Client: The target is a DUF5659 domain-containing protein from Spirochaetia, possibly a single domain of it: MEERVITTDLYEGAYYLCRGAQLANVAGKKWNGKIACELTFSSPQMAELQISFFKGEALVNLLTFRRMFGQVHALTYKEKRRCQNILKNGGSL

The starting nanobody is: QVQLVETGGGLVQPGGSLRLSCTASGFTFDEYTMTWYRQAPGKQRELVAVISSSGSRTNYTDSVRGRFTISRDNTKNMVYLQMNSLKPEDTAVYYCNVRTQVSWGQGTQVTVSS

The predicted pose of the binder on its target:
């Protein structure tokens, strides 16, 4: 059974991808005059992954992490541009 | 539009107990892990406990293991933290969350003092 976690931290997100979680959603939200991207991850073991990250026990292959970080960064950049266009045209997020 | 309301805090003597409650809305509650965090004065917010979406798996930071119990009721969209054998170092504002940076509740103050 899949579990979900939401985070705005790209390093946390890249870690989850390194551990085989799926990125289920990317959604921009207005926050302090900026757009924060909420990343939703799913895996059968999200609770365990979340704990490992916060306890400082998150070990990853460096090159795999670099690639995963690039992926989440690119997706958040695309979502931020989409949200900026909506707001520029008077829409709501 | 995640909304989180924490209740149940208070003043208690060392060795005492409290039960915190969290009412959650604005998302499909039974699909998400839930966490309790705490923040003591002058410290960063720290993770205390996590519970799986079904409630069948739990984990805790080392300083509370064996004393605190996290649970959930998916029919009522509620998360609980039973805190036993309380110590002065447990003094903090306690928050529940799904780990979203933009949707924190007000928290509930727990003070453990002689």
């Amino acid at each position: 059974m899949e579990e979900r976690v939401i985070t705005t931290d790209l390093y946390e997100g890249a870690y989850y991808l390194c551990r085989g979680a799926q990125l289920a959603n990317v959604a921009g939200k207005k926050w302090n005059g900026k757009i924060a991207c909420e990343l939703t991850f799913s895996s059968p073991q999200m609770a365990e992954l979340q704990i490992s990250f916060f306890k400082g026990e998150a070990l990853v292959n460096l090159l795999t992490f670099r690639r995963m970080f690039g992926q989440v960064h690119a997706l958040t950049y695309k979502e931020k541009r989409r949200c900026q266009n909506i707001l520029k045209n008077g829409g709501s997020l | 539009q995640v909304q989180l309301v924490e209740t149940g805090g208070g003043l208690v003597q060392p060795g005492g107990s409290l039960r915190l409650s969290c009412t959650a809305s604005g998302f499909t509650f039974d699909e998400y892990t839930m966490t309790w965090y705490r923040q003591a004065p002058g410290k960063q917010r720290e993770l205390v406990a996590v519970i799986s979406s079904s409630g069948s798996r739990t984990n805790y930071t080392d300083s509370v293991r064996g004393r605190f119990t996290i649970s959930r009721d998916n029919t009522k969209n509620m998360v609980y933290l039973q805190m036993n054998s309380l110590k002065p170092e447990d003094t903090a504002v306690y928050y529940c969350n799904v780990r979203t940076q933009v949707s924190w509740g007000q928290g509930t103050q727990v003070t453990v003092s002689s």

Where does it sit?

Consultant: Against the target's strand from Glu3 to Thr7 and its helix from Met46 to Lys55. Binder Glu31, Tyr32 and Thr33 in CDR1 follow the strand, CDR2 and framework residues cover the helix, and CDR3 reaches target Thr8, Trp31 and Glu38. Numbering is sequential along each chain, not an antibody scheme.

Every structure and binding outcome here is computed, not measured. Each variant mutates the template, meaning the best binder so far.

Client: Is Ser52→Asn, in CDR2, predicted to improve on the starting template?

Consultant: No, a step backward. Ser52 only grazes target Glu3 and Ala47. The variant has no reliable pose, so its contacts cannot explain the drop.

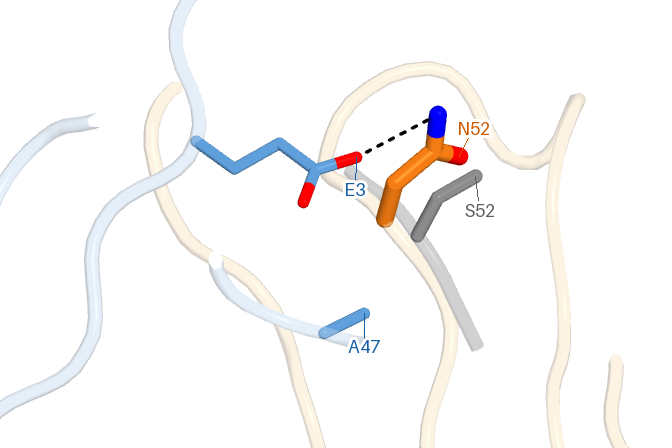
Ser52→Asn near target Glu3 and Ala47, with the old side chain gray, the new one orange and target residues blue. Here and below, any dashes link polar atoms that lie close in one sampled model; the discussion ignores those that don't recur across predictions.

Client: What's the predicted binding outcome of Gln101→Gly, in CDR3?

Consultant: An improvement, and it becomes the template. Gln101 rests against target Thr8, which glycine hardly reaches. Binder Arg99 moves its salt bridge from target Glu12 to Glu38 and leaves Phe54, while binder Thr100 trades a hydrogen bond with target Glu38 for bonds with Thr7 and Glu12. Glycine's flexibility may let the loop resettle.

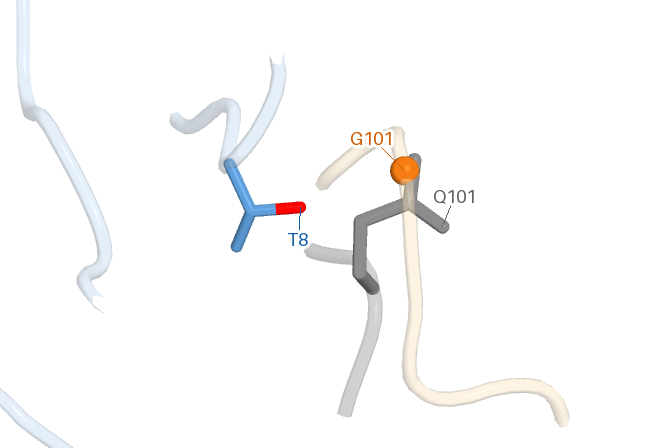
Gln101→Gly near target Thr8, with the old binder laid onto the new pose.

Client: Does Thr33→Val with Thr100→Asn strengthen or weaken the modelled complex?

Consultant: It strengthens it greatly, and both carry forward. Val33 gives up threonine's hydrogen bond to target Gln50 but keeps the backbone bond to Arg4 and the packing against Glu3, Val5, Met46 and Ala47. That largely nonpolar pocket plausibly prefers a methyl to a hydroxyl. Asn100 retains the backbone pairing with target Ile6 and Thr8 and the bond to Glu12, and binder Tyr37 now meets target Phe54. Neither mutation can take sole credit.

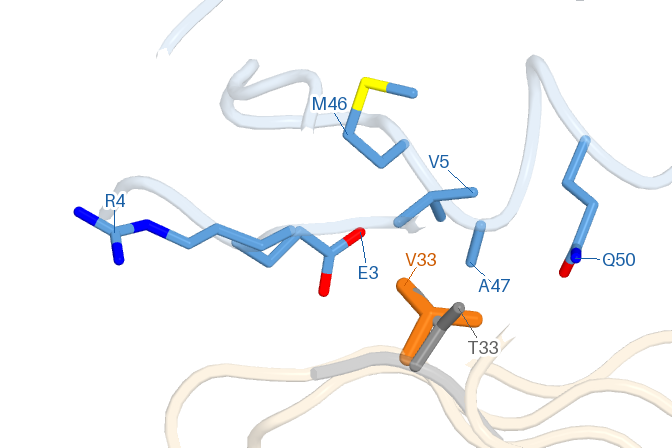
Thr33→Val among target Glu3, Arg4, Val5, Met46, Ala47 and Gln50.

Client: Is Ser52→Gly with Ser53→Lys a predicted improvement?

Consultant: No, a large step backward. Position 52 still makes only faint contact. Lys53 loses serine's side-chain hydrogen bond to target Glu3, instead lying along Met1 to Glu3 and bonding to Glu2's backbone. It forms no salt bridge despite the nearby acids. Either mutation could be responsible.

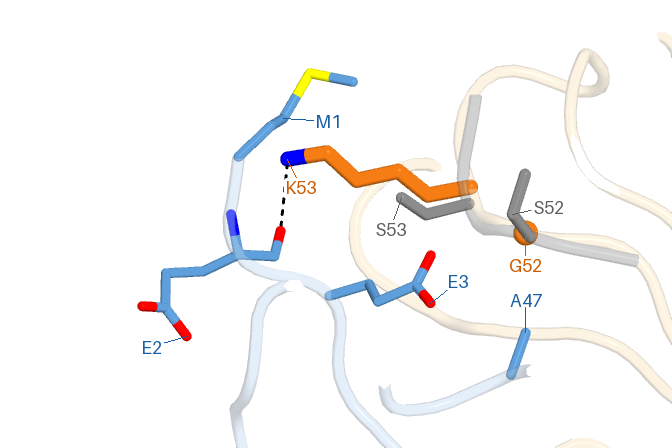
Ser52→Gly and Ser53→Lys near target Met1, Glu2, Glu3 and Ala47.

Client: What's the computed outcome of Val50→Glu with Val102→Trp?

Consultant: A large reduction. Position 50 still contacts target Ala47 and Ile51, and position 102 target Trp31 and Ala36. Pressing a carboxylate against nonpolar helix residues is a likely cost, though tryptophan's bulk could contribute.

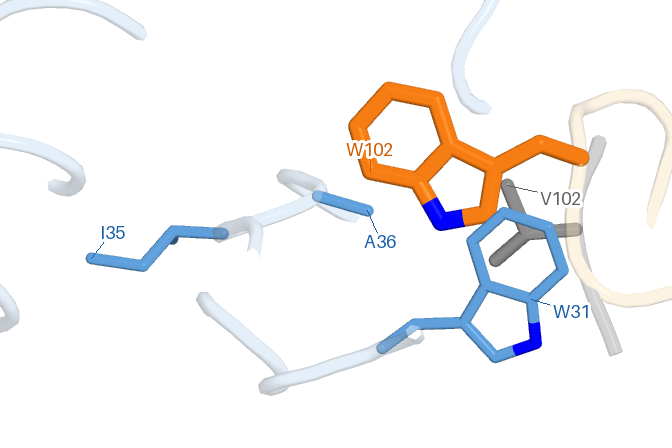
Val102→Trp near target Trp31, Ile35 and Ala36.

Client: Does Ser53→Gly strengthen or weaken the predicted complex?

Consultant: It weakens it sharply. The backbone bond to target Glu3 survives, the side-chain bond disappears, and binder Asn100 shifts a backbone bond from target Thr7 to Thr8. A polar side chain beside Glu3 may matter, or glycine may loosen CDR2.

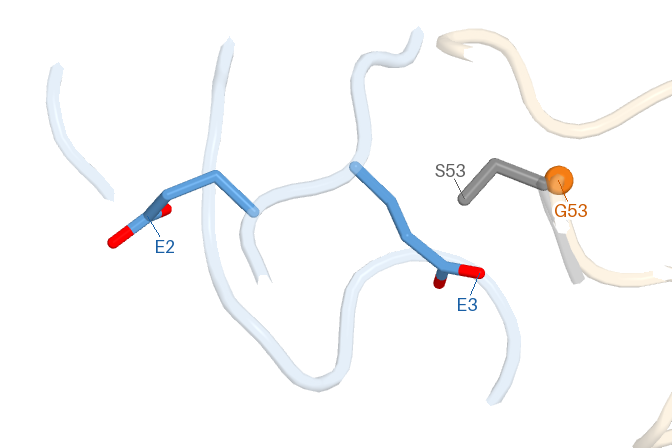
Ser53→Gly near target Glu2 and Glu3.

Client: Is Thr28→Asp with Arg99→Gly predicted to beat the template?

Consultant: Yes, an improvement, and both join it. Position 28, in CDR1, has no lasting target contact either way. Arg99 packs against target Ile6 and pairs with Glu38, whereas glycine just skims Val5, Ile6 and Gln50. Binder Thr35 gains contact with target Gln50, and Val102 with target Lys29 and Glu38. Binder Asn100 loses its bonds to target Thr7 and Glu12, and Tyr37 leaves target Phe54. Removing arginine may let its neighbours settle closer, but Asp28 could also contribute.

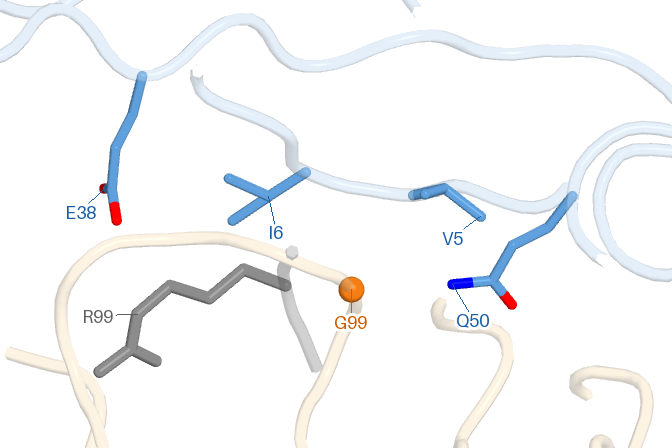
Arg99→Gly near target Val5, Ile6, Glu38 and Gln50.

Client: What's the predicted outcome of Ser52→Leu with Asn100→Tyr?

Consultant: A large reduction. Leu52 presses against target Glu3 and Ala47, which serine only brushes. Tyr100 reaches target Asp9 and Phe54 but loses the backbone pairing with Ile6 and Thr8. Binder Arg57 also loses its salt bridge to target Glu3. The added bulk may push the binder out of position.

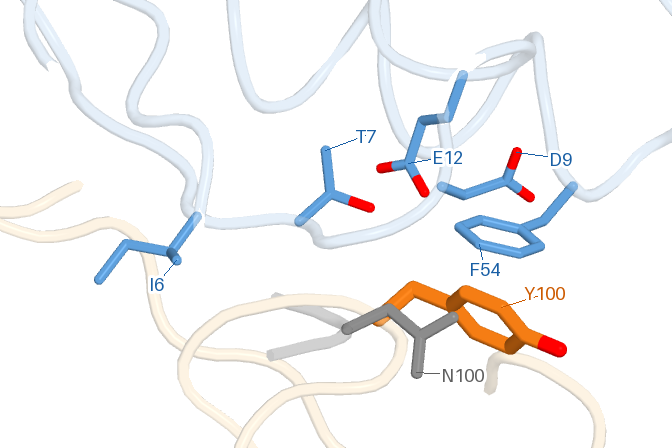
Asn100→Tyr near target Ile6, Thr7, Asp9, Glu12 and Phe54.

Client: Does Val33→Ile with Val102→Pro strengthen or weaken the modelled complex?

Consultant: Neither, so the template stays. Ile33 keeps valine's contacts and adds target Gln50. Pro102 leaves target Lys29 and Trp31 for Thr8 and, lacking an amide hydrogen, loses the backbone bond to Glu38. Both may be tolerated, or their effects may cancel.

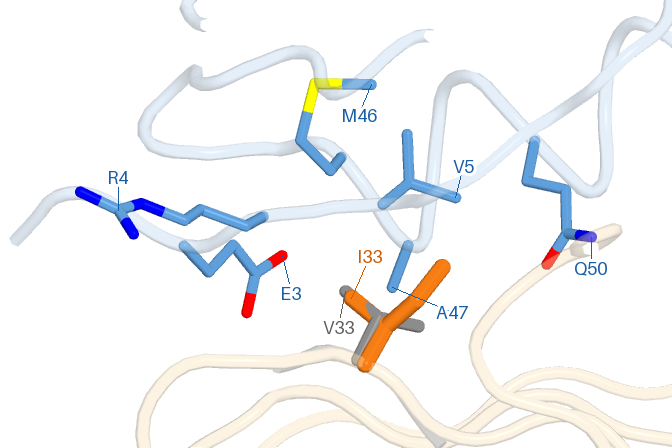
Val33→Ile among target Glu3, Arg4, Val5, Met46, Ala47 and Gln50.

Client: Is Tyr32→Ser with Gly99→Ile a predicted improvement?

Consultant: No, a large step backward. Tyr32 lies against target Arg4 and Ile6, while serine scarcely reaches Arg4. Ile99 adds packing against target Ile6 and Glu38, but binder Thr35 and Tyr37 lose their hydrogen bonds to target Gln50. Losing the ring and crowding position 99 are both plausible costs.

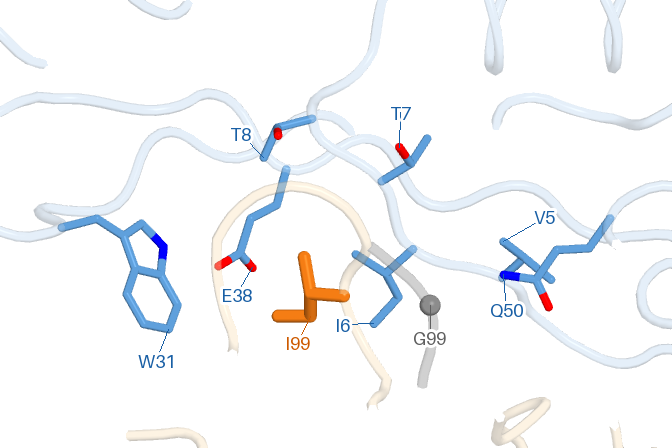
Gly99→Ile near target Val5, Ile6, Glu38 and Gln50.

Client: What's the computed outcome of Ser53→Leu with Val102→Asp?

Consultant: A large reduction. Leu53 replaces the side-chain bond to target Glu3 with packing. Asp102 leaves target Lys29 and Trp31 and stays beside Glu38, where like charges may repel. Binder Val98 also loses its backbone pairing with target Ile6, although Gly101 picks one up. The blame cannot be divided.

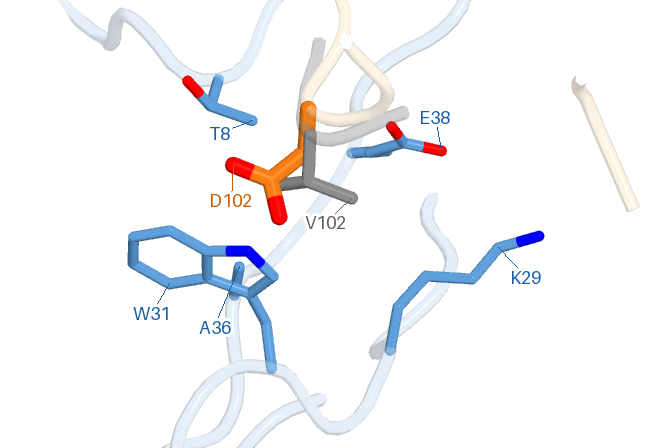
Val102→Asp near target Thr8, Lys29, Trp31, Ala36 and Glu38.

Client: Does Asn100→Ser with Val102→Thr strengthen or weaken the predicted complex?

Consultant: Neither. Ser100 keeps the backbone pairing with target Ile6, loses it with Thr8, and bonds to Thr7. Thr102, shaped like valine, stays against target Trp31, leaves Lys29 and adds a hydrogen bond to Glu38. These exchanges seem to balance.

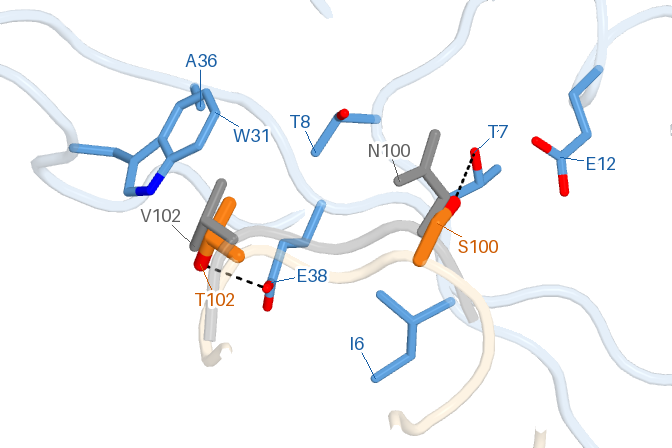
Asn100→Ser and Val102→Thr near target Ile6, Thr7, Thr8, Trp31 and Glu38.

Client: Is Val102→Phe predicted to improve on the template?

Consultant: No, roughly equal. Phenylalanine keeps valine's contacts with target Lys29, Trp31 and Glu38 and adds Thr8, while binder Val98 loses its backbone pairing with target Ile6. A ring evidently fits here, which suggests, without proving it, that Glu50 is the problem in the Val50→Glu, Val102→Trp variant.

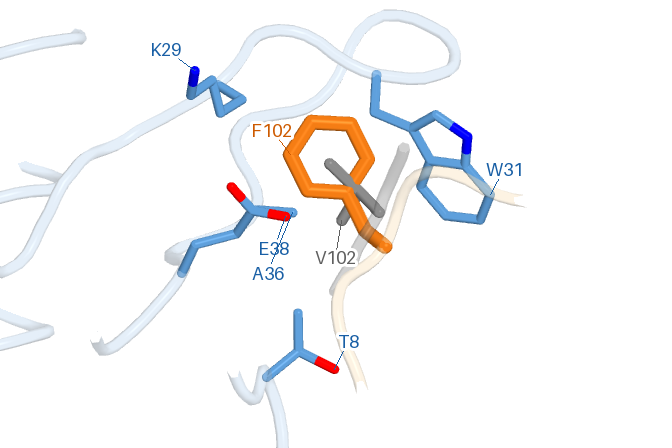
Val102→Phe near target Thr8, Lys29, Trp31, Ala36 and Glu38.

Client: What's the predicted outcome of Asn100→Ile?

Consultant: No meaningful shift. Isoleucine preserves the backbone pairing with target Ile6 and Thr8 and adds contact with Phe54. This position seems to work mainly through its backbone: serine and isoleucine both keep the Ile6 pairing, while tyrosine loses it.

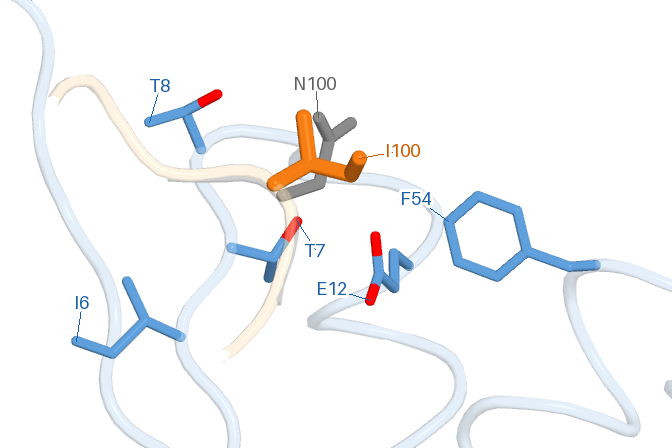
Asn100→Ile near target Ile6, Thr7, Thr8, Glu12 and Phe54.

Client: Does Ser53→Gln with Ser103→Thr strengthen or weaken the modelled complex?

Consultant: Neither. Position 103 remains at the fringe of target Glu38. Gln53 keeps the backbone bond to target Glu3 and swaps the side-chain bond for packing, much as leucine does. Serine's bond therefore looks dispensable, and contacts alone don't explain this position's preferences.

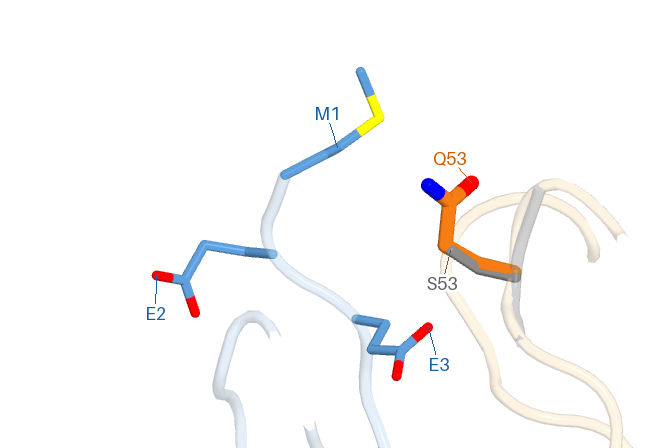
Ser53→Gln near target Met1, Glu2 and Glu3.

Client: Is Tyr32→Trp with Gly99→Pro a predicted improvement?

Consultant: No, a large step backward. Trp32 extends tyrosine's contacts to target Val5 and Thr40, and Pro99 meets target Gln50. However, binder Thr35 loses Gln50 and binder Val98 loses its pairing with target Ile6. Proline may distort a backbone that glycine accommodates, but tryptophan could share the blame.

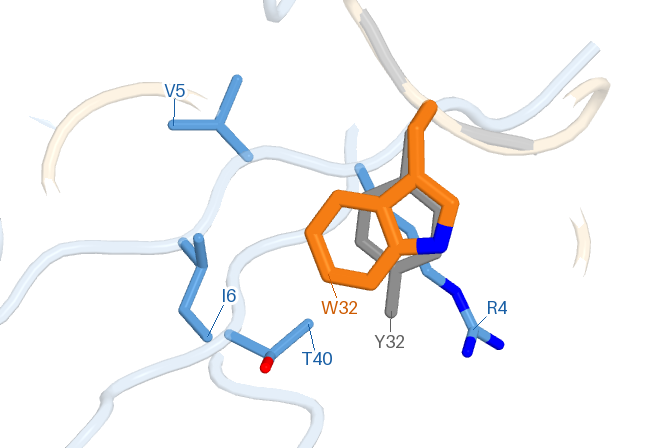
Tyr32→Trp near target Arg4, Val5, Ile6 and Thr40.

Client: Which design comes out best?

Consultant: The one carrying Thr28→Asp, Thr33→Val, Arg99→Gly, Thr100→Asn and Gln101→Gly. It is predicted to bind far better than the start, with a confidently modelled interface.

Its sequence is: QVQLVETGGGLVQPGGSLRLSCTASGFDFDEYVMTWYRQAPGKQRELVAVISSSGSRTNYTDSVRGRFTISRDNTKNMVYLQMNSLKPEDTAVYYCNVGNGVSWGQGTQVTVSS

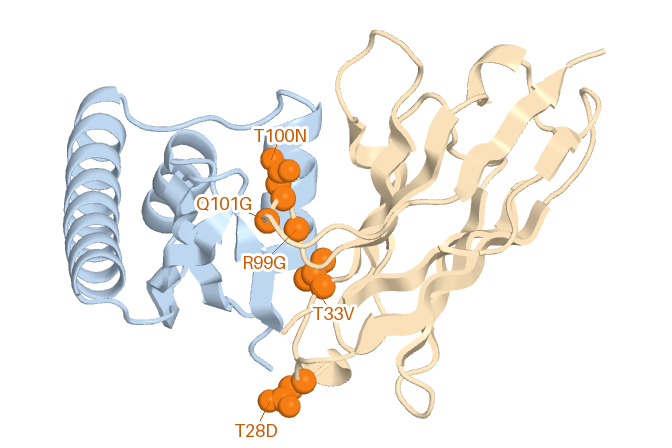
The whole final complex, with the target pale blue, the binder pale orange and side chains that differ from the start as orange spheres.

Client: What does this target want from a binder?

Consultant: The predictions favor backbone pairing along its exposed strand: binder Glu31 and Val33 with target Arg4, binder Val98 and Asn100 with target Ile6, and Asn100 also with Thr8. Glycines at binder positions 99 and 101 appear to help that fit, though only Gly101 is isolated by a variant.

They also favor nonpolar side chains against the helix: valine or isoleucine at binder position 33, with Leu47 and Val50 covering target Ala47, Ile51 and Phe54 between them. Around these, binder Thr35 and Tyr37 hydrogen-bond to target Gln50, and salt bridges join binder Glu31 to target Arg4, Arg57 to target Glu3 and Glu48, and Asp62 to target Lys55.

Binder positions 32 and 52 look safest as tyrosine and serine, and 53 as an uncharged polar residue. Position 100 accepts small or medium side chains, and 102 several uncharged ones. The models argue against Asn52 and Gly53 and, less certainly because they come from paired mutations, against acids at 50 or 102, isoleucine or proline at 99, and tyrosine at 100.